# Tuning a minibinder against a histidine-containing phosphotransfer protein

The target is a histidine-containing phosphotransfer protein from malvids.

Target sequence: MDSRSLREQIAVMRQSFFDEEILDAQFIQLEELTDKDEPNFVEDVVTMYFRESTDNLIPTIEEHMKSIPIDIAKLDRVMHKLKGSSASIGANKVRNEINNTMVLLEGGNVEGAKAAFEQVRKEHETLKAKLETYFQQLRQAGPVDPATPSK

Starting binder sequence: SRRRRYRIAVYAALDAFLIGEDDPDGGDAREKIRKAIEVLREALEEFRDEDPEVAEFLEELIDDLERLLQ

Structure prediction before any mutation:
């Protein structure tokens, strides 16, 4: 498969992220921030997000949701950490499911909130897998922009 | 430039959300959050009348960071 055909497939994949609403316009804003001096800016930001959310934020939220009684103030703080970082990369569905979880917690519906957070986990895992594939294919295709140095 | 300021603001916000300590007695963690808010507000001033979608996004980040200080 030549690089033009691979790039067409990558473009279709990227568009599907927006059509399915798993990413929003902030992801486009990140792409527009990419500098010639930092050509991997978007991938670096996304990598930092998934490392910290997977290894720290999500496990911390799960631990606090199991506490009896639940410390709502602490849980709310970690939820806002996950929400703000998700918004920063344009992770639209993840952010929306975090909001759903927080609404249920505020209403006192702890069991509903636990169920909603399982949906956060699913959307987070789905996005992680899709973006890993996307960046892997981008690396395989190589640079196409004439303004981007090949070396 | 406005683009460079926006990039700095996004990095500052992510650092505060992801890498900042959760220690309730840690003054450094709270100071990092306050600094990120300051940087985001500076970027917001540059975008408020120029790009309302970016301005709304920056406001959302500021609100989330302010919740961490409560």
């Amino acid at each position: 498969m030549d690089s033009r055909s691979l790039r067409e497939q990558i473009a279709v994949m990227r568009q599907s992220f927006f059509d399915e609403e798993i990413l929003d316009a902030q992801f486009i804003q990140l792409e527009e921030l990419t500098d010639k001096d930092e050509p991997n800016f978007v991938e670096d930001v996304v990598t930092m997000y998934f490392r910290e959310s997977t290894d720290n934020l999500i496990p911390t939220i799960e631990e606090h949701m199991k506490s009896i009684p639940i410390d709502i103030a602490k849980l709310d703080r970690v939820m806002h950490k996950l929400k703000g970082s998700s918004a920063s990369i344009g992770a639209n569905k993840v952010r929306n499911e975090i909001n759903n979880t927080m609404v249920l917690l505020e209403g006192g519906n702890v069991e509903g909130a636990k169920a909603a957070f399982e949906q956060v986990r699913k959307e987070h895992e789905t996005l992680k897998a899709k973006l890993e594939t996307y960046f892997q294919q981008l690396r395989q295709a190589g640079p196409v922009d004439p303004a981007t140095p090949s070396k | 430039s406005r683009r460079r300021r926006y990039r700095i603001a996004v990095y500052a916000a992510l650092d505060a959300f992801l890498i900042g300590e959760d220690d309730p007695d840690g003054g450094d963690a709270r100071e990092k959050i306050r600094k990120a808010i300051e940087v985001l507000r500076e970027a917001l001033e540059e975008f408020r009348d120029e790009d309302p979608e970016v301005a709304e996004f920056l406001e959302e980040l500021i609100d989330d960071l302010e919740r961490l200080l409560q």

Every structure and binding outcome here comes from computation rather than experiment.

Step 1. Arg7→His/Leu14→Arg/Leu18→Gln is predicted to reduce affinity sharply. The variant cannot be placed reliably on the target. In the starting binder, Arg7 forms salt bridges with the target's Asp35 and Glu38, while both leucines, also on helix 1, rest against its Met48 and Ser85. Losing those bridges while pushing polar groups into a packed patch is a plausible cause. The starting design remains the baseline.

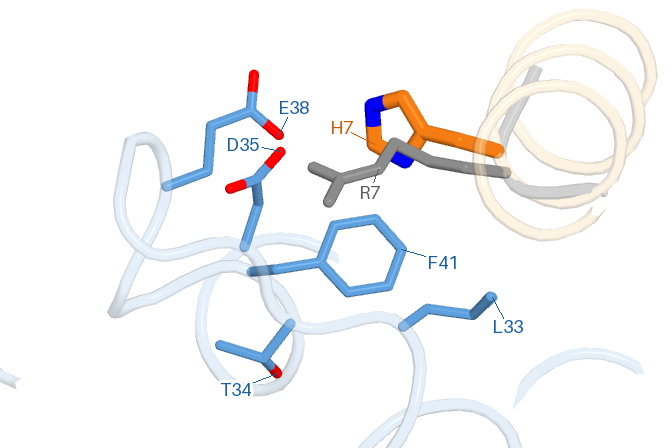
Arg7→His laid onto the starting pose, with the old side chain gray, the new one orange, and target Leu33, Thr34, Asp35, Glu38 and Phe41 blue. Here and below, any dashes link polar atoms that lie close in one sampled model; the discussion ignores those that don't recur across predictions.

Step 2. Glu21→Asn/Asp64→Asn is expected to make the binder inferior to the baseline. Loop position 21 only grazes the target either way. On helix 3, Asn64 keeps target Gly84 but loses His80 and the salt bridge to Lys83, and the binder's Glu60 lets go of that lysine too. Negative charge here seems useful, and both mutations are dropped.

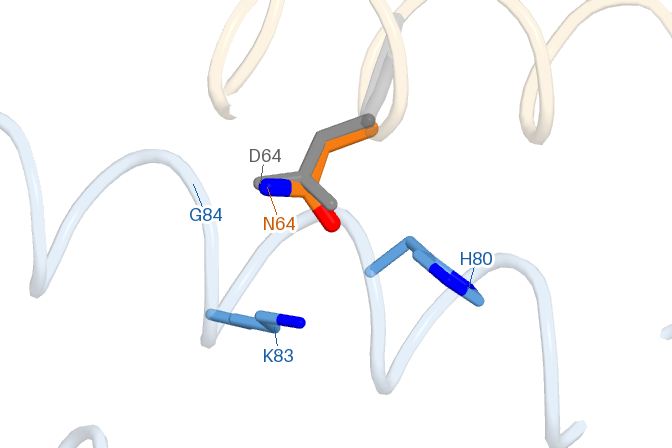
Asp64→Asn beside target His80, Lys83 and Gly84.

Step 3. With Phe57→Leu/Arg67→Tyr, the modelled binder performs much like the baseline. Both sites lie on helix 3. The smaller leucine holds target Gln26 and Ala87 but no longer reaches Ser88. Tyr67 trades a salt bridge with target Asp76 for a hydrogen bond and lies against Arg77 as well as His80, which may compensate. The baseline stays.

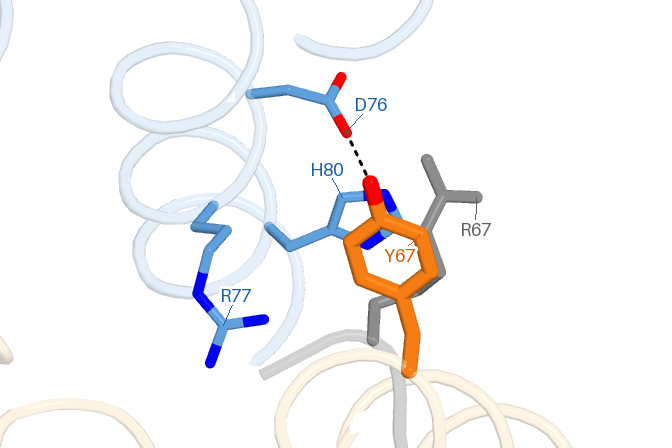
Arg67→Tyr with target Asp76, Arg77 and His80.

Step 4. Make Tyr11→Met/Phe17→Gln/Asp64→Tyr, and predicted recognition of the target deteriorates severely. No dependable complex emerges, so only the old contacts offer clues. The mutations remove one ring from the target's Phe41 and Val45, another from its Lys81, Gly84 and Ser85, and an acid from its Lys83. Any of these losses could matter, and the variant is discarded.

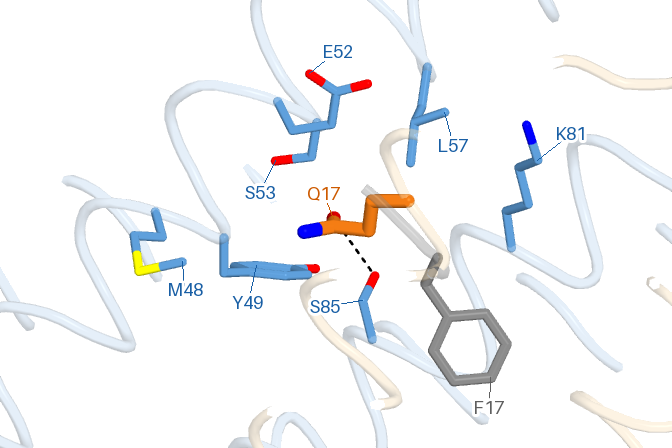
Phe17→Gln among target Met48, Tyr49, Glu52, Lys81 and Ser85.

Step 5. The binder with Phe17→Asp/Leu61→Met is a far weaker predicted hit than the baseline. Its binding position is uncertain, and it is set aside. Both original side chains cover target Gly84, where the absence of a side chain lets nonpolar groups approach the helix closely. A short, charged aspartate probably suits that surface poorly, although the methionine's effect is not separated here.

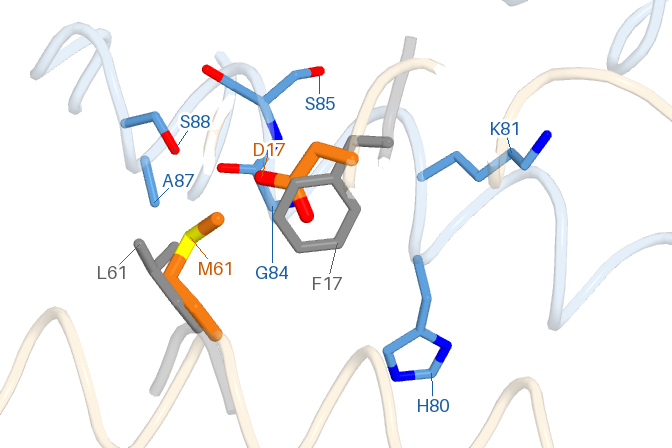
Phe17→Asp/Leu61→Met overlaid on the baseline pose, near target His80, Lys81, Gly84, Ser85, Ala87 and Ser88.

Step 6. Arg3→Lys/Leu18→Phe appears to improve modelled binding. Phe18 keeps the leucine's contacts with target Met48, Glu52 and Ser85 and extends to the target's Tyr49 and Leu57. Lys3 retains a hydrogen bond to the target backbone at Glu32 but loses the one at Thr34. Elsewhere, binder Glu21 pairs with target Arg77. Fuller packing by the ring is a likely explanation, though neither mutation is tested alone. Both enter the baseline.

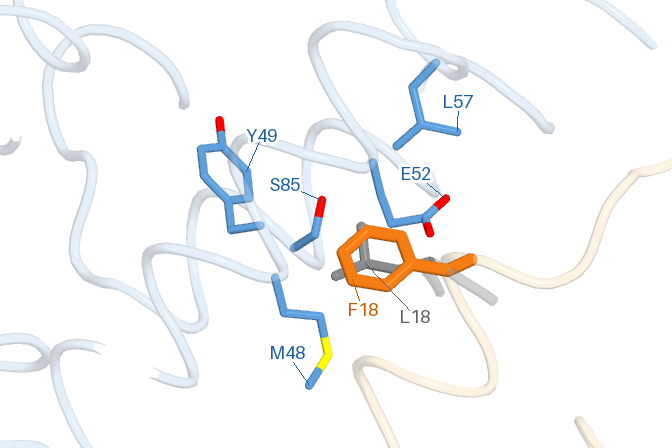
Leu18→Phe against target Met48, Tyr49, Glu52, Leu57 and Ser85.

Step 7. For Phe18→Met/Arg67→Thr, the prediction is a large loss of affinity. The flexible methionine misses target Leu57 and Ser85, and the short threonine touches target His80 without bridging to Asp76. The salt bridge from binder Glu60 to target Lys83 also disappears. Loosening two helices at once may explain the size of the drop. Phe18 and Arg67 stay.

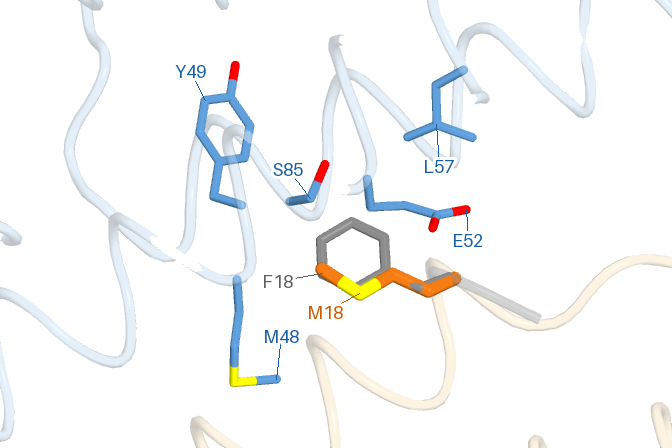
Phe18→Met with target Met48, Tyr49, Glu52, Leu57 and Ser85.

Step 8. In terms of predicted binding, Ile8→Lys/Val10→Ile/Tyr11→Arg makes the binder superior to the baseline. On helix 1, Arg11 turns the tyrosine's hydrogen bond with target Glu38 into a salt bridge, keeping Phe41 but giving up Val45 and Met48. Ile10 only brushes the target, and Lys8 makes no lasting contact. The backbone of binder Gln70 bonds to target Arg77, which loses its pairing with binder Glu21. Better charge matching at position 11 may contribute, and all three mutations are carried forward.

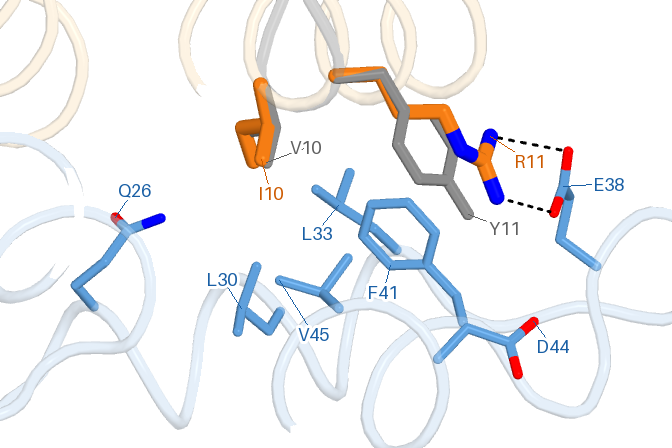
Val10→Ile/Tyr11→Arg facing target Gln26, Leu30, Leu33, Glu38, Phe41, Asp44 and Val45.

Step 9. With Arg11→Trp/Asp15→Ala, the binder is computed to perform like the baseline. Tryptophan gives up the salt bridge to target Glu38 but spreads over Phe41, Asp44, Val45 and Met48, while binder position 15 remains peripheral. Extra packing seems to offset the lost charge pair. Neither mutation is kept.

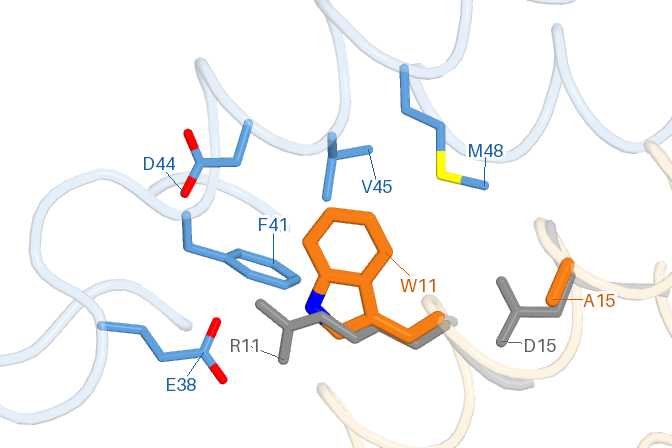
Arg11→Trp/Asp15→Ala near target Glu38, Phe41, Asp44, Val45 and Met48.

Step 10. After Lys3→Arg/Phe57→Leu/Arg67→Tyr, recognition is expected to continue essentially unaltered. Arg3 adds a salt bridge to target Asp35, while the helix 3 mutations lose contact with target Ser88 and Asp76. Gains and losses may cancel, or all may be small, as step 3 suggests for the helix 3 pair. The baseline holds.

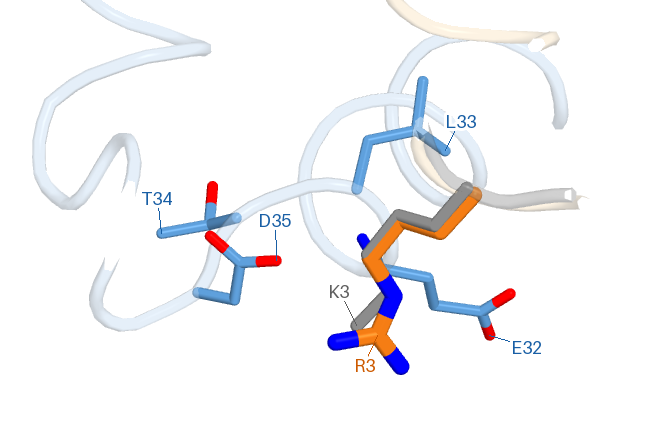
Lys3→Arg beside target Glu32, Leu33, Thr34 and Asp35.

Step 11. The binder with Lys3→Leu/Asp51→Asn/Glu60→Thr is a weaker predicted hit than the baseline. Leu3 still touches target Leu33, but its side chain cannot hydrogen-bond to the Glu32 backbone. Thr60 loses the salt bridge to target Lys83. Loop position 51 has no stable contact in either form, so the lost polar links are the likelier causes. The variant is dropped.

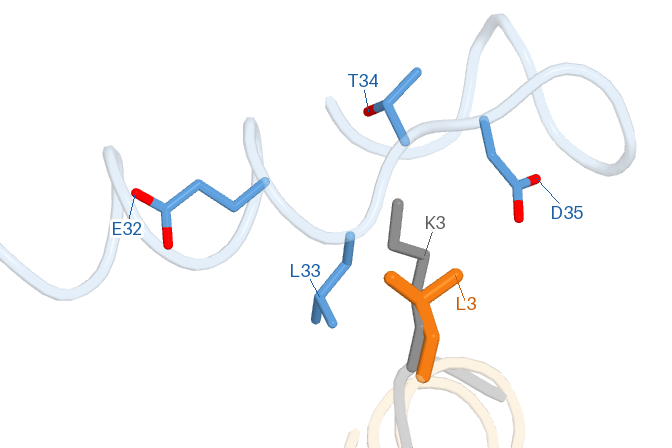
Lys3→Leu alongside target Glu32, Leu33, Thr34 and Asp35.

Step 12. Asp51→Asn/Glu53→Leu appears to have little effect on computed binding. Neither original acid engages the target steadily. Afterwards, Asn51 skims target Gln29 and Leu53, on helix 3, still has no regular partner, which suggests that these sites lie outside the working interface. The baseline is unchanged.

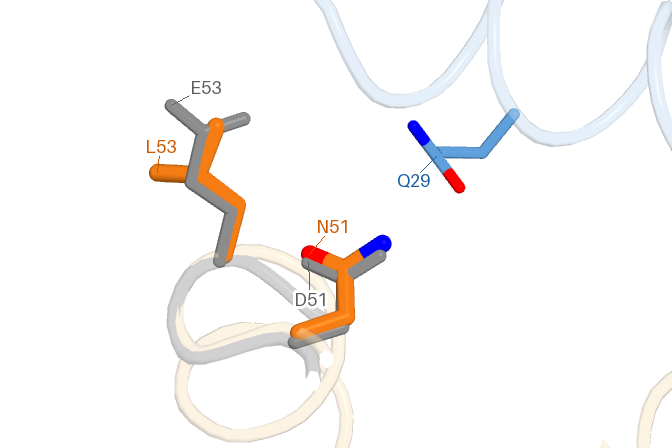
Asp51→Asn/Glu53→Leu with target Gln29.

Step 13. Arg7→Met/Arg67→Gly is predicted to reduce affinity. Arg7 ties down a target loop through a salt bridge to Asp35 and a hydrogen bond to the nearby Leu33 backbone, while leaning on Leu33, Glu38 and Phe41. Methionine preserves only the packing against Leu33. Gly67 loses target Asp76, scarcely reaches His80 and may also destabilize its own helix. Both arginines stay.

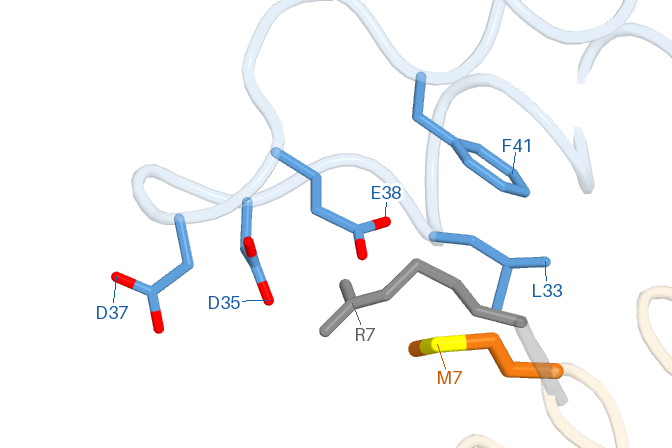
Arg7→Met near target Leu33, Asp35, Asp37, Glu38 and Phe41.

Step 14. Arg7→Leu/Phe57→Gln/Leu61→Glu leaves the modelled binder inferior to the baseline. Leu7 touches target Leu33 and Phe41 but forms none of arginine's polar links. Gln57 retains only target Gln26, and Glu61 shifts from target Gly84 to Ala87 and Ser88, hydrogen-bonding to the serine. Those new bonds apparently do not repay the losses, and nothing is carried forward.

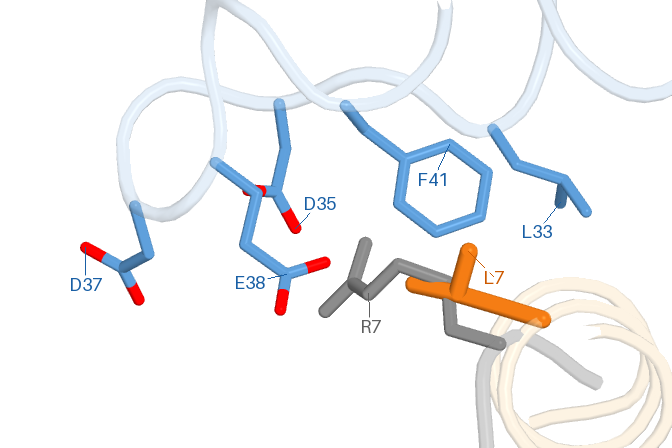
Arg7→Leu among target Leu33, Asp35, Asp37, Glu38 and Phe41.

Step 15. With Pro24→Gly/Leu61→Met, the binder is expected to perform like the baseline. Loop position 24 stays out of the interface, and methionine covers target Gly84 as leucine does. This tolerance points to Phe17→Asp as the likelier source of trouble in step 5. The baseline stands.

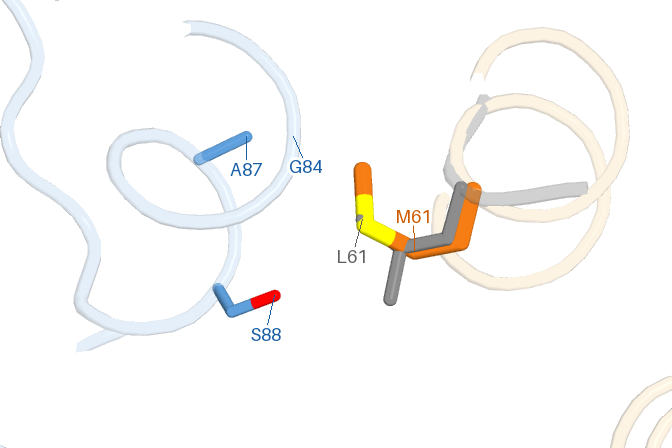
Leu61→Met beside target Gly84, Ala87 and Ser88.

Step 16. Make Asp51→Asn/Arg67→His, and predicted recognition stays about the same. Asn51 again just grazes target Gln29. His67 loses the salt bridge to target Asp76 but still lies against His80. Together with the tyrosine variants, this suggests that the bridge is dispensable when a sizeable side chain remains. Neither mutation is adopted.

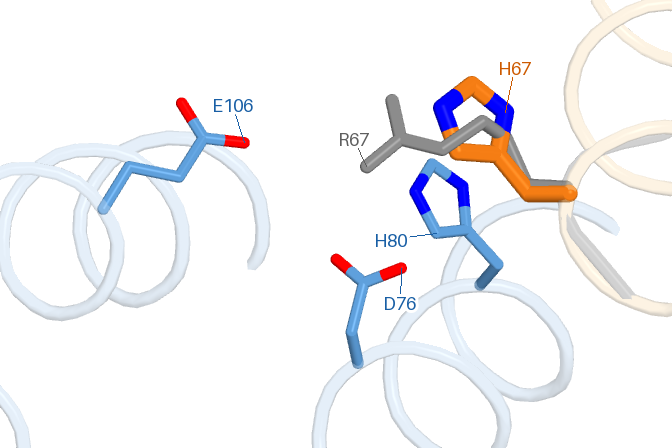
Arg67→His with target Asp76, His80 and Glu106.

Step 17. The binder with Ile10→Lys/Leu14→Ile/Asp64→Trp is a much weaker predicted hit than the baseline. Without a trustworthy bound structure, the reasons are tentative. Lysine brings charge near the target's nonpolar Leu30, Leu33 and Phe41, isoleucine changes the shape presented to its Met48, Ser85 and Ser88, and bulky tryptophan replaces an acid paired with its Lys83. All three are discarded.

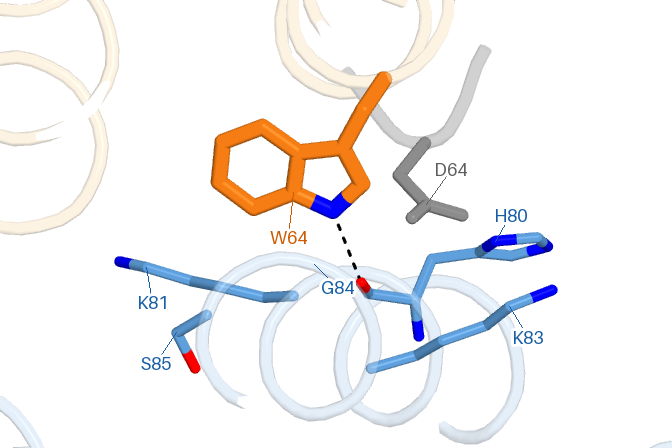
Asp64→Trp near target His80, Lys81, Lys83, Gly84 and Ser85.

Step 18. Tyr6→His/Leu61→Ile appears to leave computed binding about level. On helix 1, His6 keeps target Leu33 but loses the hydrogen bond to Gln26, while Ile61 still covers target Gly84. The bond from binder Gln70 to target Arg77 vanishes, as in several other neutral steps, so neither hydrogen bond looks essential. The baseline is retained.

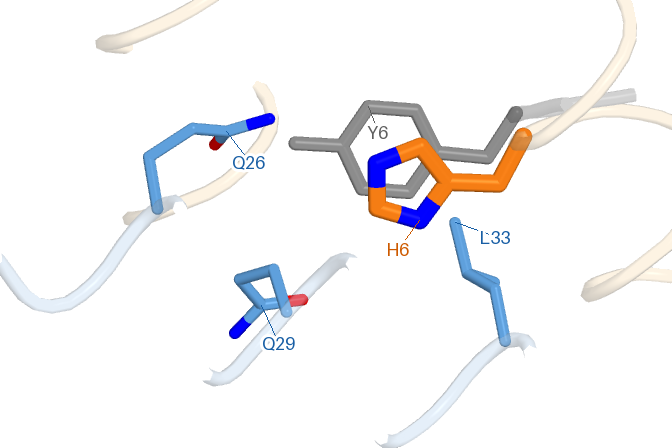
Tyr6→His facing target Gln26, Gln29 and Leu33.

The best predicted binder is the one from step 8, which carries Arg3→Lys/Ile8→Lys/Val10→Ile/Tyr11→Arg/Leu18→Phe relative to the start.

Final binder sequence: SRKRRYRKAIRAALDAFFIGEDDPDGGDAREKIRKAIEVLREALEEFRDEDPEVAEFLEELIDDLERLLQ

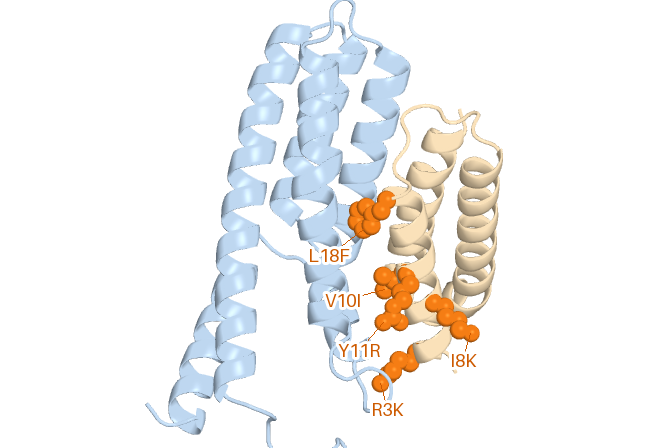
The final complex, with the target pale blue, the binder pale orange, and side chains that differ from the start as orange spheres.

The predictions favor a nonpolar centre flanked by matched charges, presented by binder helices 1 and 3. Because every step combines mutations, the preferences at single positions are inferences. In the centre, they favor Leu14 and aromatic rings at 17 and 18, covering the target around Met48, Tyr49, Gly84 and Ser85. Binder position 57 accepts phenylalanine or leucine, and 61 accepts leucine, methionine or isoleucine.

On one flank, they favor Arg7, with lysine or arginine at 3, facing the target's acidic stretch from Glu32 to Glu38. Position 11 can use either arginine's charge or tryptophan's broad surface. On the other flank, they favor acids at 60 and 64 for target Lys83, and arginine, tyrosine or histidine at 67 against target His80.

The changes to avoid are those found in variants with weaker predicted binding: polar or charged side chains in the centre, a nonpolar replacement for Lys3 or Arg7, a small residue at 67, and the loss of either acid that pairs with target Lys83.